User: The target is a bacterial helix-turn-helix domain protein: MNHAELKAKALSNPETLAAYESMDVEFSILRQMLAAREKAGLSQAQVASRMGTKATAINRLESSLSSGKHSPSLITLRRYAQAVGCEL

The starting design is a 94-residue minibinder: SDKEKFKKLYRKQMIKKLKEIVKKQFKKKGIEYSESFDELIETAFEDREKFLKKFREELIKLGVPDIVITNITFLVGEFLHQAEELLEVYLKNQ

Predicted starting complex, target first:
Amino acid sequence: MNHAELKAKALSNPETLAAYESMDVEFSILRQMLAAREKAGLSQAQVASRMGTKATAINRLESSLSSGKHSPSLITLRRYAQAVGCEL
Amino acid sequence: SDKEKFKKLYRKQMIKKLKEIVKKQFKKKGIEYSESFDELIETAFEDREKFLKKFREELIKLGVPDIVITNITFLVGEFLHQAEELLEVYLKNQ
């Protein structure tokens, strides 16, 4: 079974479709946020300056994934989005 | 290099997230999440096709219905695809 056939079969199940859509939205938002920095022509250092933080903090933020221990705050994510012109 | 250190950290975090997704799916379907699945998922980014094959084989051994295996394996494969694509976007924006 090729990938397109596998995808069509899996997504015919409503529970699977819901899980897929939730996952797809999350990755799409993250991709858009990262791409927005490039589109705006901003380096990590420039975003850091707009947020009043260090470039290393932006690097960690952009690499940040959901984890029970070190998730960024909503305030931090909002500041990043504003700095790069991206809507949360 | 800084890129290689970032890739390792990123993938480690994505493995944690993938384990959470698999545990959630297994709970919904009444499948026992054993340490063998923990260990197997750790290999997900080393060789994606080999991992997916072994992941499917383990579910077959547990007697999981084929349609459930198909659906869970699809979600896992899509997670890995999306995770690698996000990594590429990040690396382009350095």

Where do they meet?

Reply: Binder helix 4 lies along a mostly helical target surface that includes Thr16, Tyr20, Phe27 and Leu34, while helix 1 adds salt bridges to target Glu15 and Glu26. All structures and binding effects here come from computation, not measurement.

User: What does the binder mutation p.Leu75Ser do?

Reply: The candidate ranks lower. Leu75, on helix 4, rests against target Thr16, Ala19 and Tyr20. Serine probably cannot fill that space, though it yields no reliable pose to inspect.

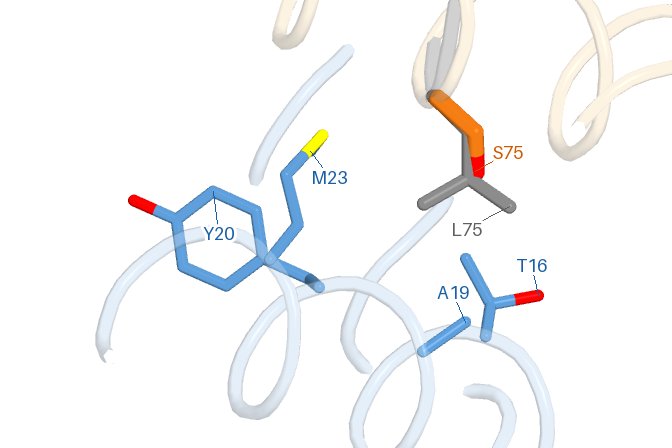
Here p.Leu75Ser is overlaid on the earlier pose, with the old side chain gray, the new one orange, and target Thr16, Ala19, Tyr20 and Met23 blue. In every panel, a dashed line is a polar contact in that particular model; the description keeps to bonds found in a majority of the models.

User: And p.Asn71Gln, a turn away?

Reply: This ranks higher and becomes the parent sequence, on which further mutations are made. Asn71 hydrogen-bonds to target Thr16. Glutamine gives up that bond but touches Ala10 and Asn13 as well as Thr16, so its reach may help. Binder Asp66 also gains a salt bridge to target Lys9.

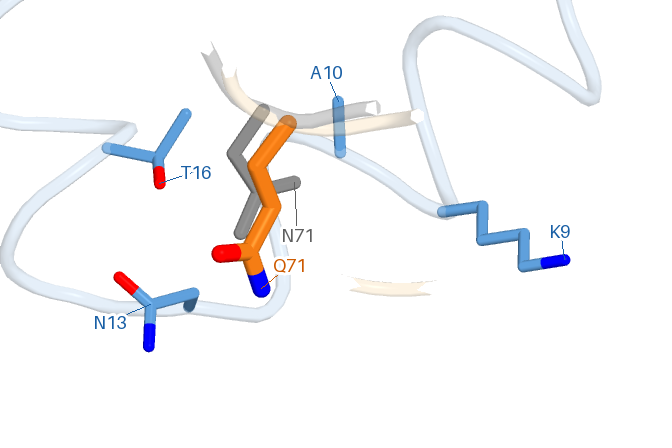
The mutation p.Asn71Gln is shown with target Lys9, Ala10, Asn13 and Thr16.

User: What about p.Asn93Glu, at the end of helix 4?

Reply: The calculation strongly disfavors it. Asn93 hydrogen-bonds to the backbone of target Leu34. Glutamate loses that bond and brings its charge close to target Glu38, which apparently outweighs a new salt bridge to Arg37.

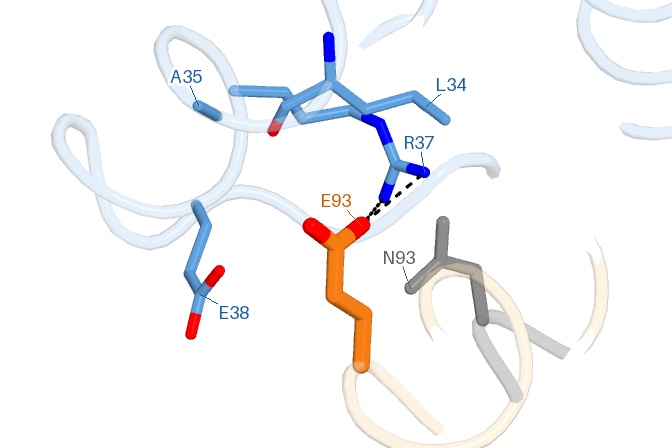
Target Leu34, Arg37 and Glu38 surround p.Asn93Glu.

User: How does p.Gln82Phe fare?

Reply: It ranks about the same, so Gln82 stays. Midway along helix 4, glutamine hydrogen-bonds to target Asp24 and Arg31, whereas phenylalanine lies against Tyr20, Met23, Asp24 and Phe27. Added packing may offset the lost bonds.

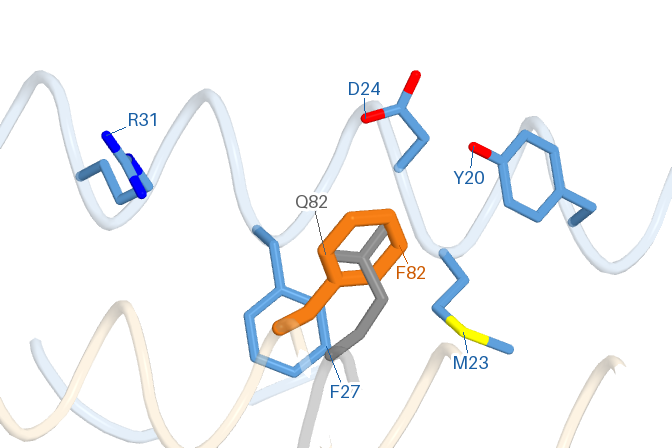
The mutation p.Gln82Phe appears with target Tyr20, Met23, Asp24, Phe27 and Arg31.

User: And p.Gln71Glu?

Reply: Predicted binding is essentially unchanged, and the parent sequence stands. The similarly sized glutamate keeps the contacts with target Ala10, Asn13 and Thr16. Its extra hydrogen bond to Asn13 brings no evident benefit.

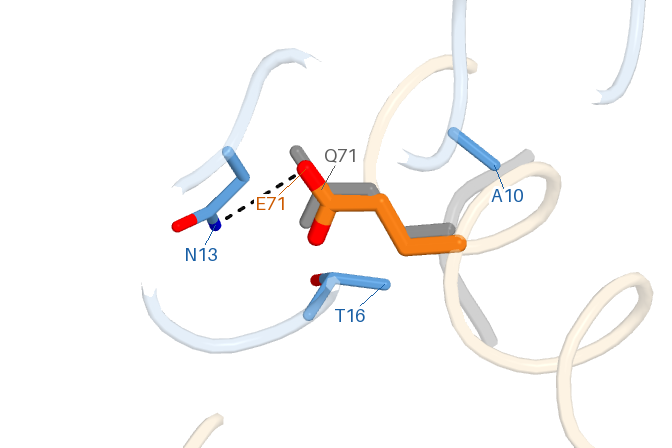
Target Ala10, Asn13 and Thr16 are drawn around p.Gln71Glu.

User: What happens with p.Asn93Asp?

Reply: It is predicted to bind worse. Aspartate also loses the bond to target Leu34 and sits near Glu38, suggesting charge repulsion again. With either acid, binder Val89 loses contact with target Arg31.

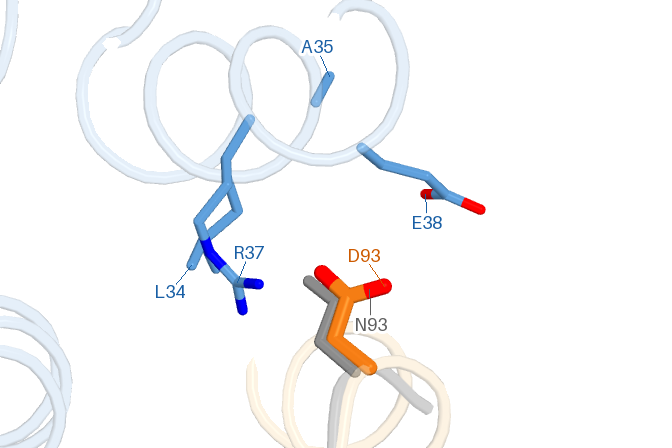
The mutation p.Asn93Asp is shown beside target Leu34, Arg37 and Glu38.

User: What about p.Gln71Thr?

Reply: This candidate ranks lower. Threonine touches target Ala10 and Thr16 but misses Asn13, as asparagine does. That supports a preference for length, although contacts elsewhere change too.

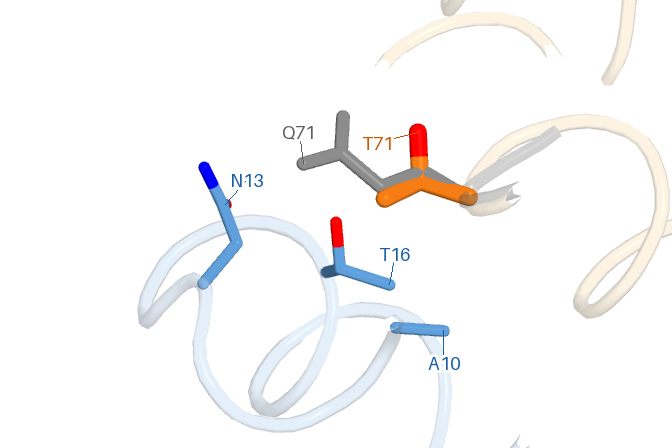
Target Ala10, Asn13 and Thr16 flank p.Gln71Thr.

User: And p.Gln82Arg?

Reply: It is disfavored by the calculation. Arginine forms a salt bridge with target Asp24 and a hydrogen bond to Tyr20, but loses glutamine's bond to Arg31. Positive charge near that target arginine may be costly, though the contacts do not settle it.

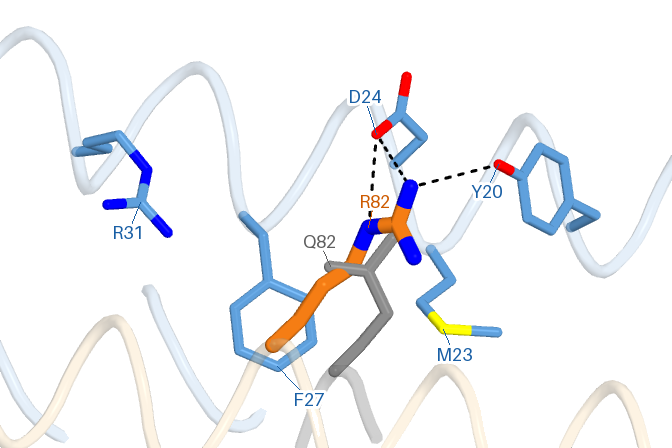
The mutation p.Gln82Arg appears among target Tyr20, Asp24, Phe27 and Arg31.

User: What does p.Ile21Val do in helix 1?

Reply: The ranking hardly moves, and Ile21 stays. Isoleucine only grazes target Met23 and valine makes no lasting contact, so there seems little to lose.

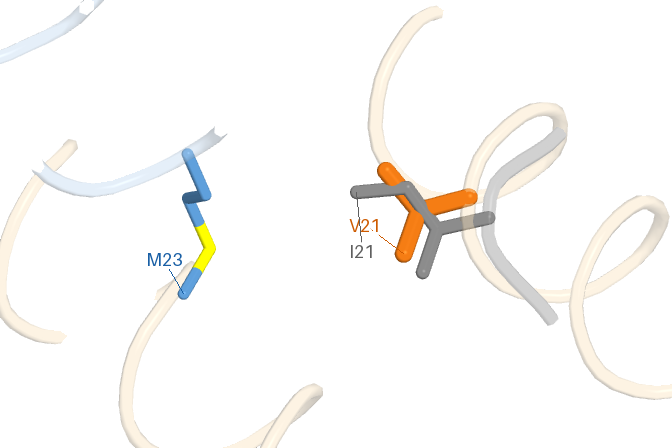
Target Met23 is drawn with p.Ile21Val.

User: How about p.Ala83Asn?

Reply: It ranks far lower. Ala83, on helix 4, sits against target Phe27. A larger, polar side chain plausibly fits poorly against that ring, but this candidate has no dependable pose to confirm it.

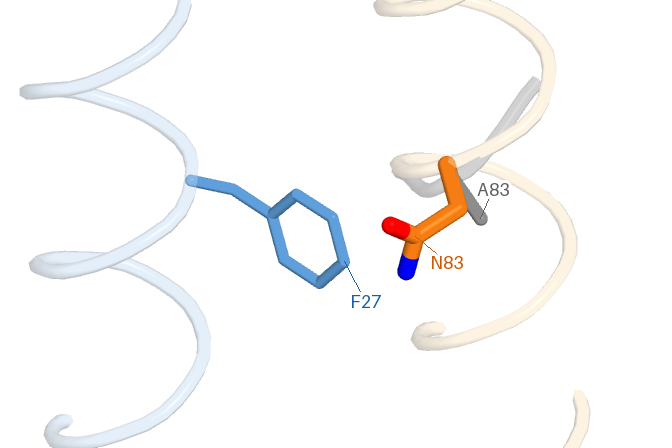
Here p.Ala83Asn is overlaid on the earlier pose beside target Phe27.

User: And p.Asn93Leu?

Reply: The calculation favors it, and it joins Gln71 in the parent sequence. Leucine trades asparagine's backbone hydrogen bond for packing against target Leu34, Arg37 and Glu38. It probably suits the hydrocarbon portions of those side chains while avoiding repulsion. Binder Tyr10 and Met14 also gain contact with target Ser63.

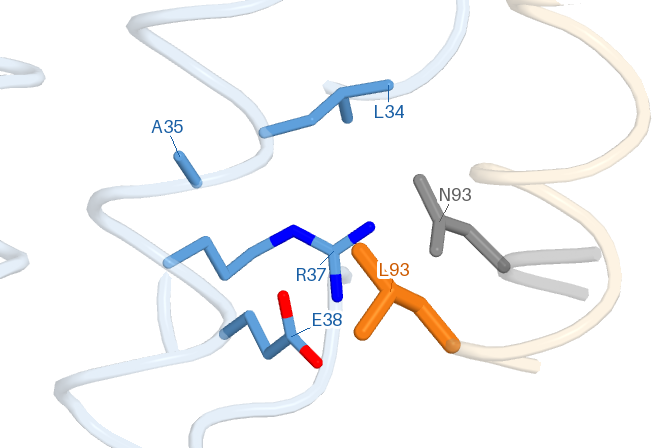
Target Leu34, Arg37 and Glu38 are shown around p.Asn93Leu.

User: What comes of p.Leu86Ser?

Reply: Predicted binding is much worse. Leu86, on helix 4, nestles among target Phe27, Leu30, Arg31 and Leu34. Serine reaches only Arg31, and its hydrogen bond there seems a poor substitute for covering this largely hydrophobic patch.

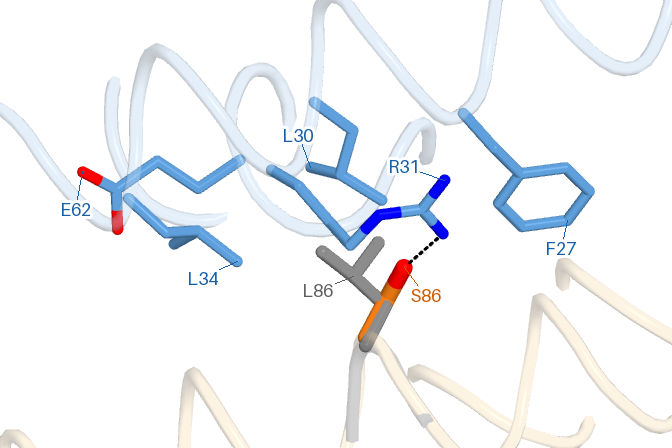
The mutation p.Leu86Ser appears with target Phe27, Leu30, Arg31 and Leu34.

User: What about p.Phe6Leu together with p.Met14Gln?

Reply: The pair ranks higher, and both helix 1 mutations enter the parent sequence. Phe6 rests on target Asn59, whereas Leu6 hydrogen-bonds to it through the binder backbone. Met14 touches target Phe27 and Ser63, but Gln14 only brushes Ser63. Binder Tyr10 gains a bond to the backbone of target Glu62, and binder Lys17 a salt bridge to target Glu26, while the bridge to target Lys9 disappears. Helix 1 may settle more comfortably, but neither mutation can be credited alone.

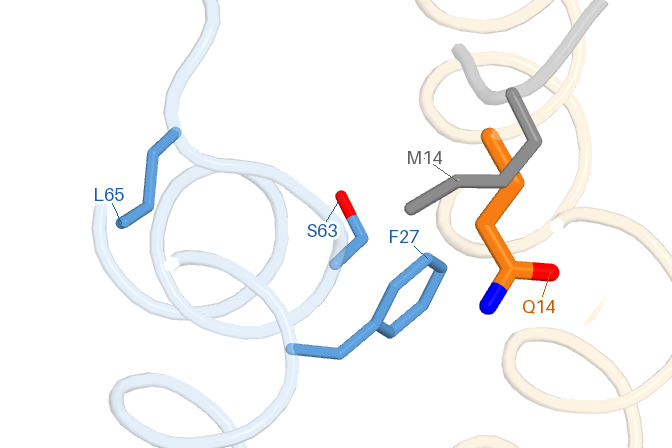
Target Phe27, Ser63 and Leu65 are drawn with p.Met14Gln.

User: And p.Tyr10His with p.Ala83Met?

Reply: This candidate is strongly disfavored. The pose shifts, with His10 bonding to target Ser63 and Ser66 in place of tyrosine's bond to Glu62. Met83 keeps alanine's contact with target Phe27 and adds Ser67, while the links to target Asn59 and Glu26 break. Bulk at binder position 83 could be displacing the binder, but the two effects cannot be separated.

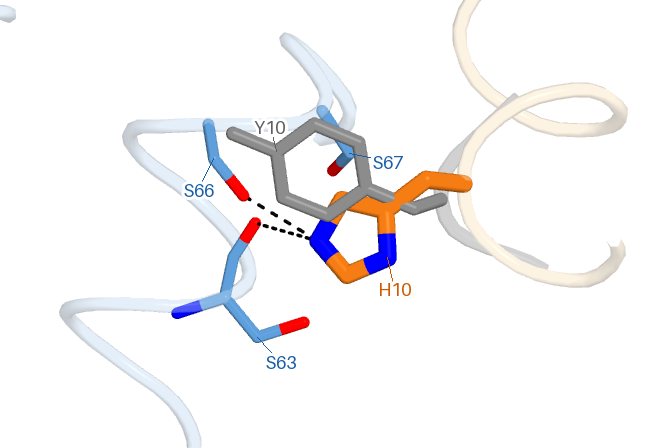
Here p.Tyr10His appears with target Ser63, Ser66 and Ser67, the old binder overlaid on the new pose.

User: How does p.Gln13Asn fare?

Reply: It ranks about level and is not kept. Either amide on helix 1 leans on target Arg60, and new contacts from binder Leu9 and Tyr10 make no apparent difference.

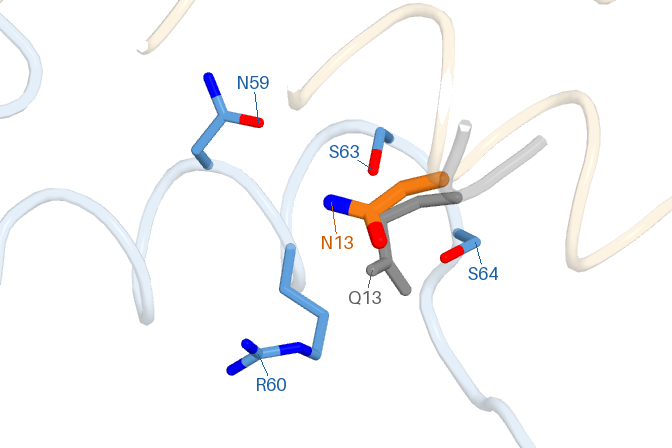
The mutation p.Gln13Asn is shown with target Asn59, Arg60, Ser63 and Ser64.

User: What about p.Leu75Lys with p.Leu86Thr?

Reply: The pair is predicted to bind far worse. In the parent sequence, Leu75 covers target Thr16, Ala19, Tyr20 and Met23, and Leu86 covers target Phe27, Leu30, Arg31 and Leu34. Charged lysine and small, polar threonine probably suit these patches poorly, but no trustworthy pose emerges and their separate costs are unknown.

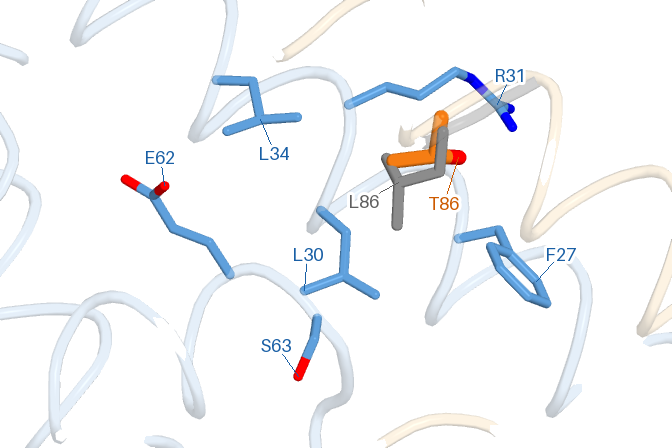
Here p.Leu86Thr is overlaid on the earlier pose near target Phe27, Leu30, Arg31 and Leu34.

User: Which design ranks highest overall?

Reply: The one carrying p.Phe6Leu, p.Met14Gln, p.Asn71Gln and p.Asn93Leu, which ranks far above the start: SDKEKLKKLYRKQQIKKLKEIVKKQFKKKGIEYSESFDELIETAFEDREKFLKKFREELIKLGVPDIVITQITFLVGEFLHQAEELLEVYLKLQ

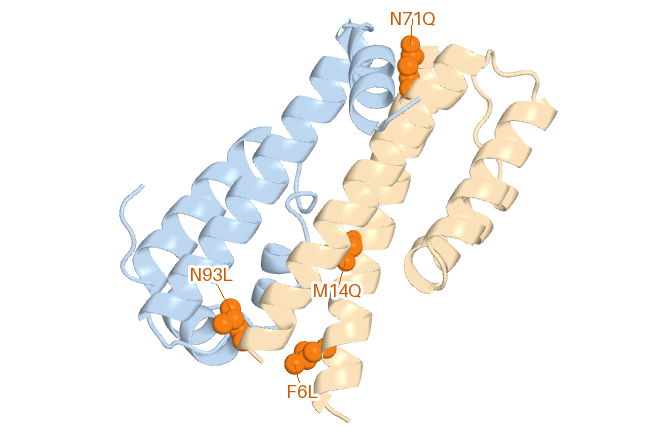
The final complex has the target in pale blue, the binder in pale orange, and side chains that differ from the start as orange spheres.

User: What does this target want from a binder?

Reply: The predictions favor a hydrophobic face on binder helix 4, with leucines at 75 and 86 and a small alanine at 83 against target Phe27. Binder Phe74 and Phe79 extend that face, though no candidate tests them. Position 71 does best with glutamine or glutamate, long enough to reach target Asn13, position 82 with glutamine or phenylalanine, and position 93 with leucine. On helix 1, Leu6 and Gln14 are favored as a pair, while positions 13 and 21 tolerate conservative shortening.

The calculation disfavors polar replacements for Leu75 and Leu86, the larger residues tried at 83, shorter ones at 71, arginine at 82, and acids at 93 beside target Glu38, even where a new hydrogen bond or salt bridge forms.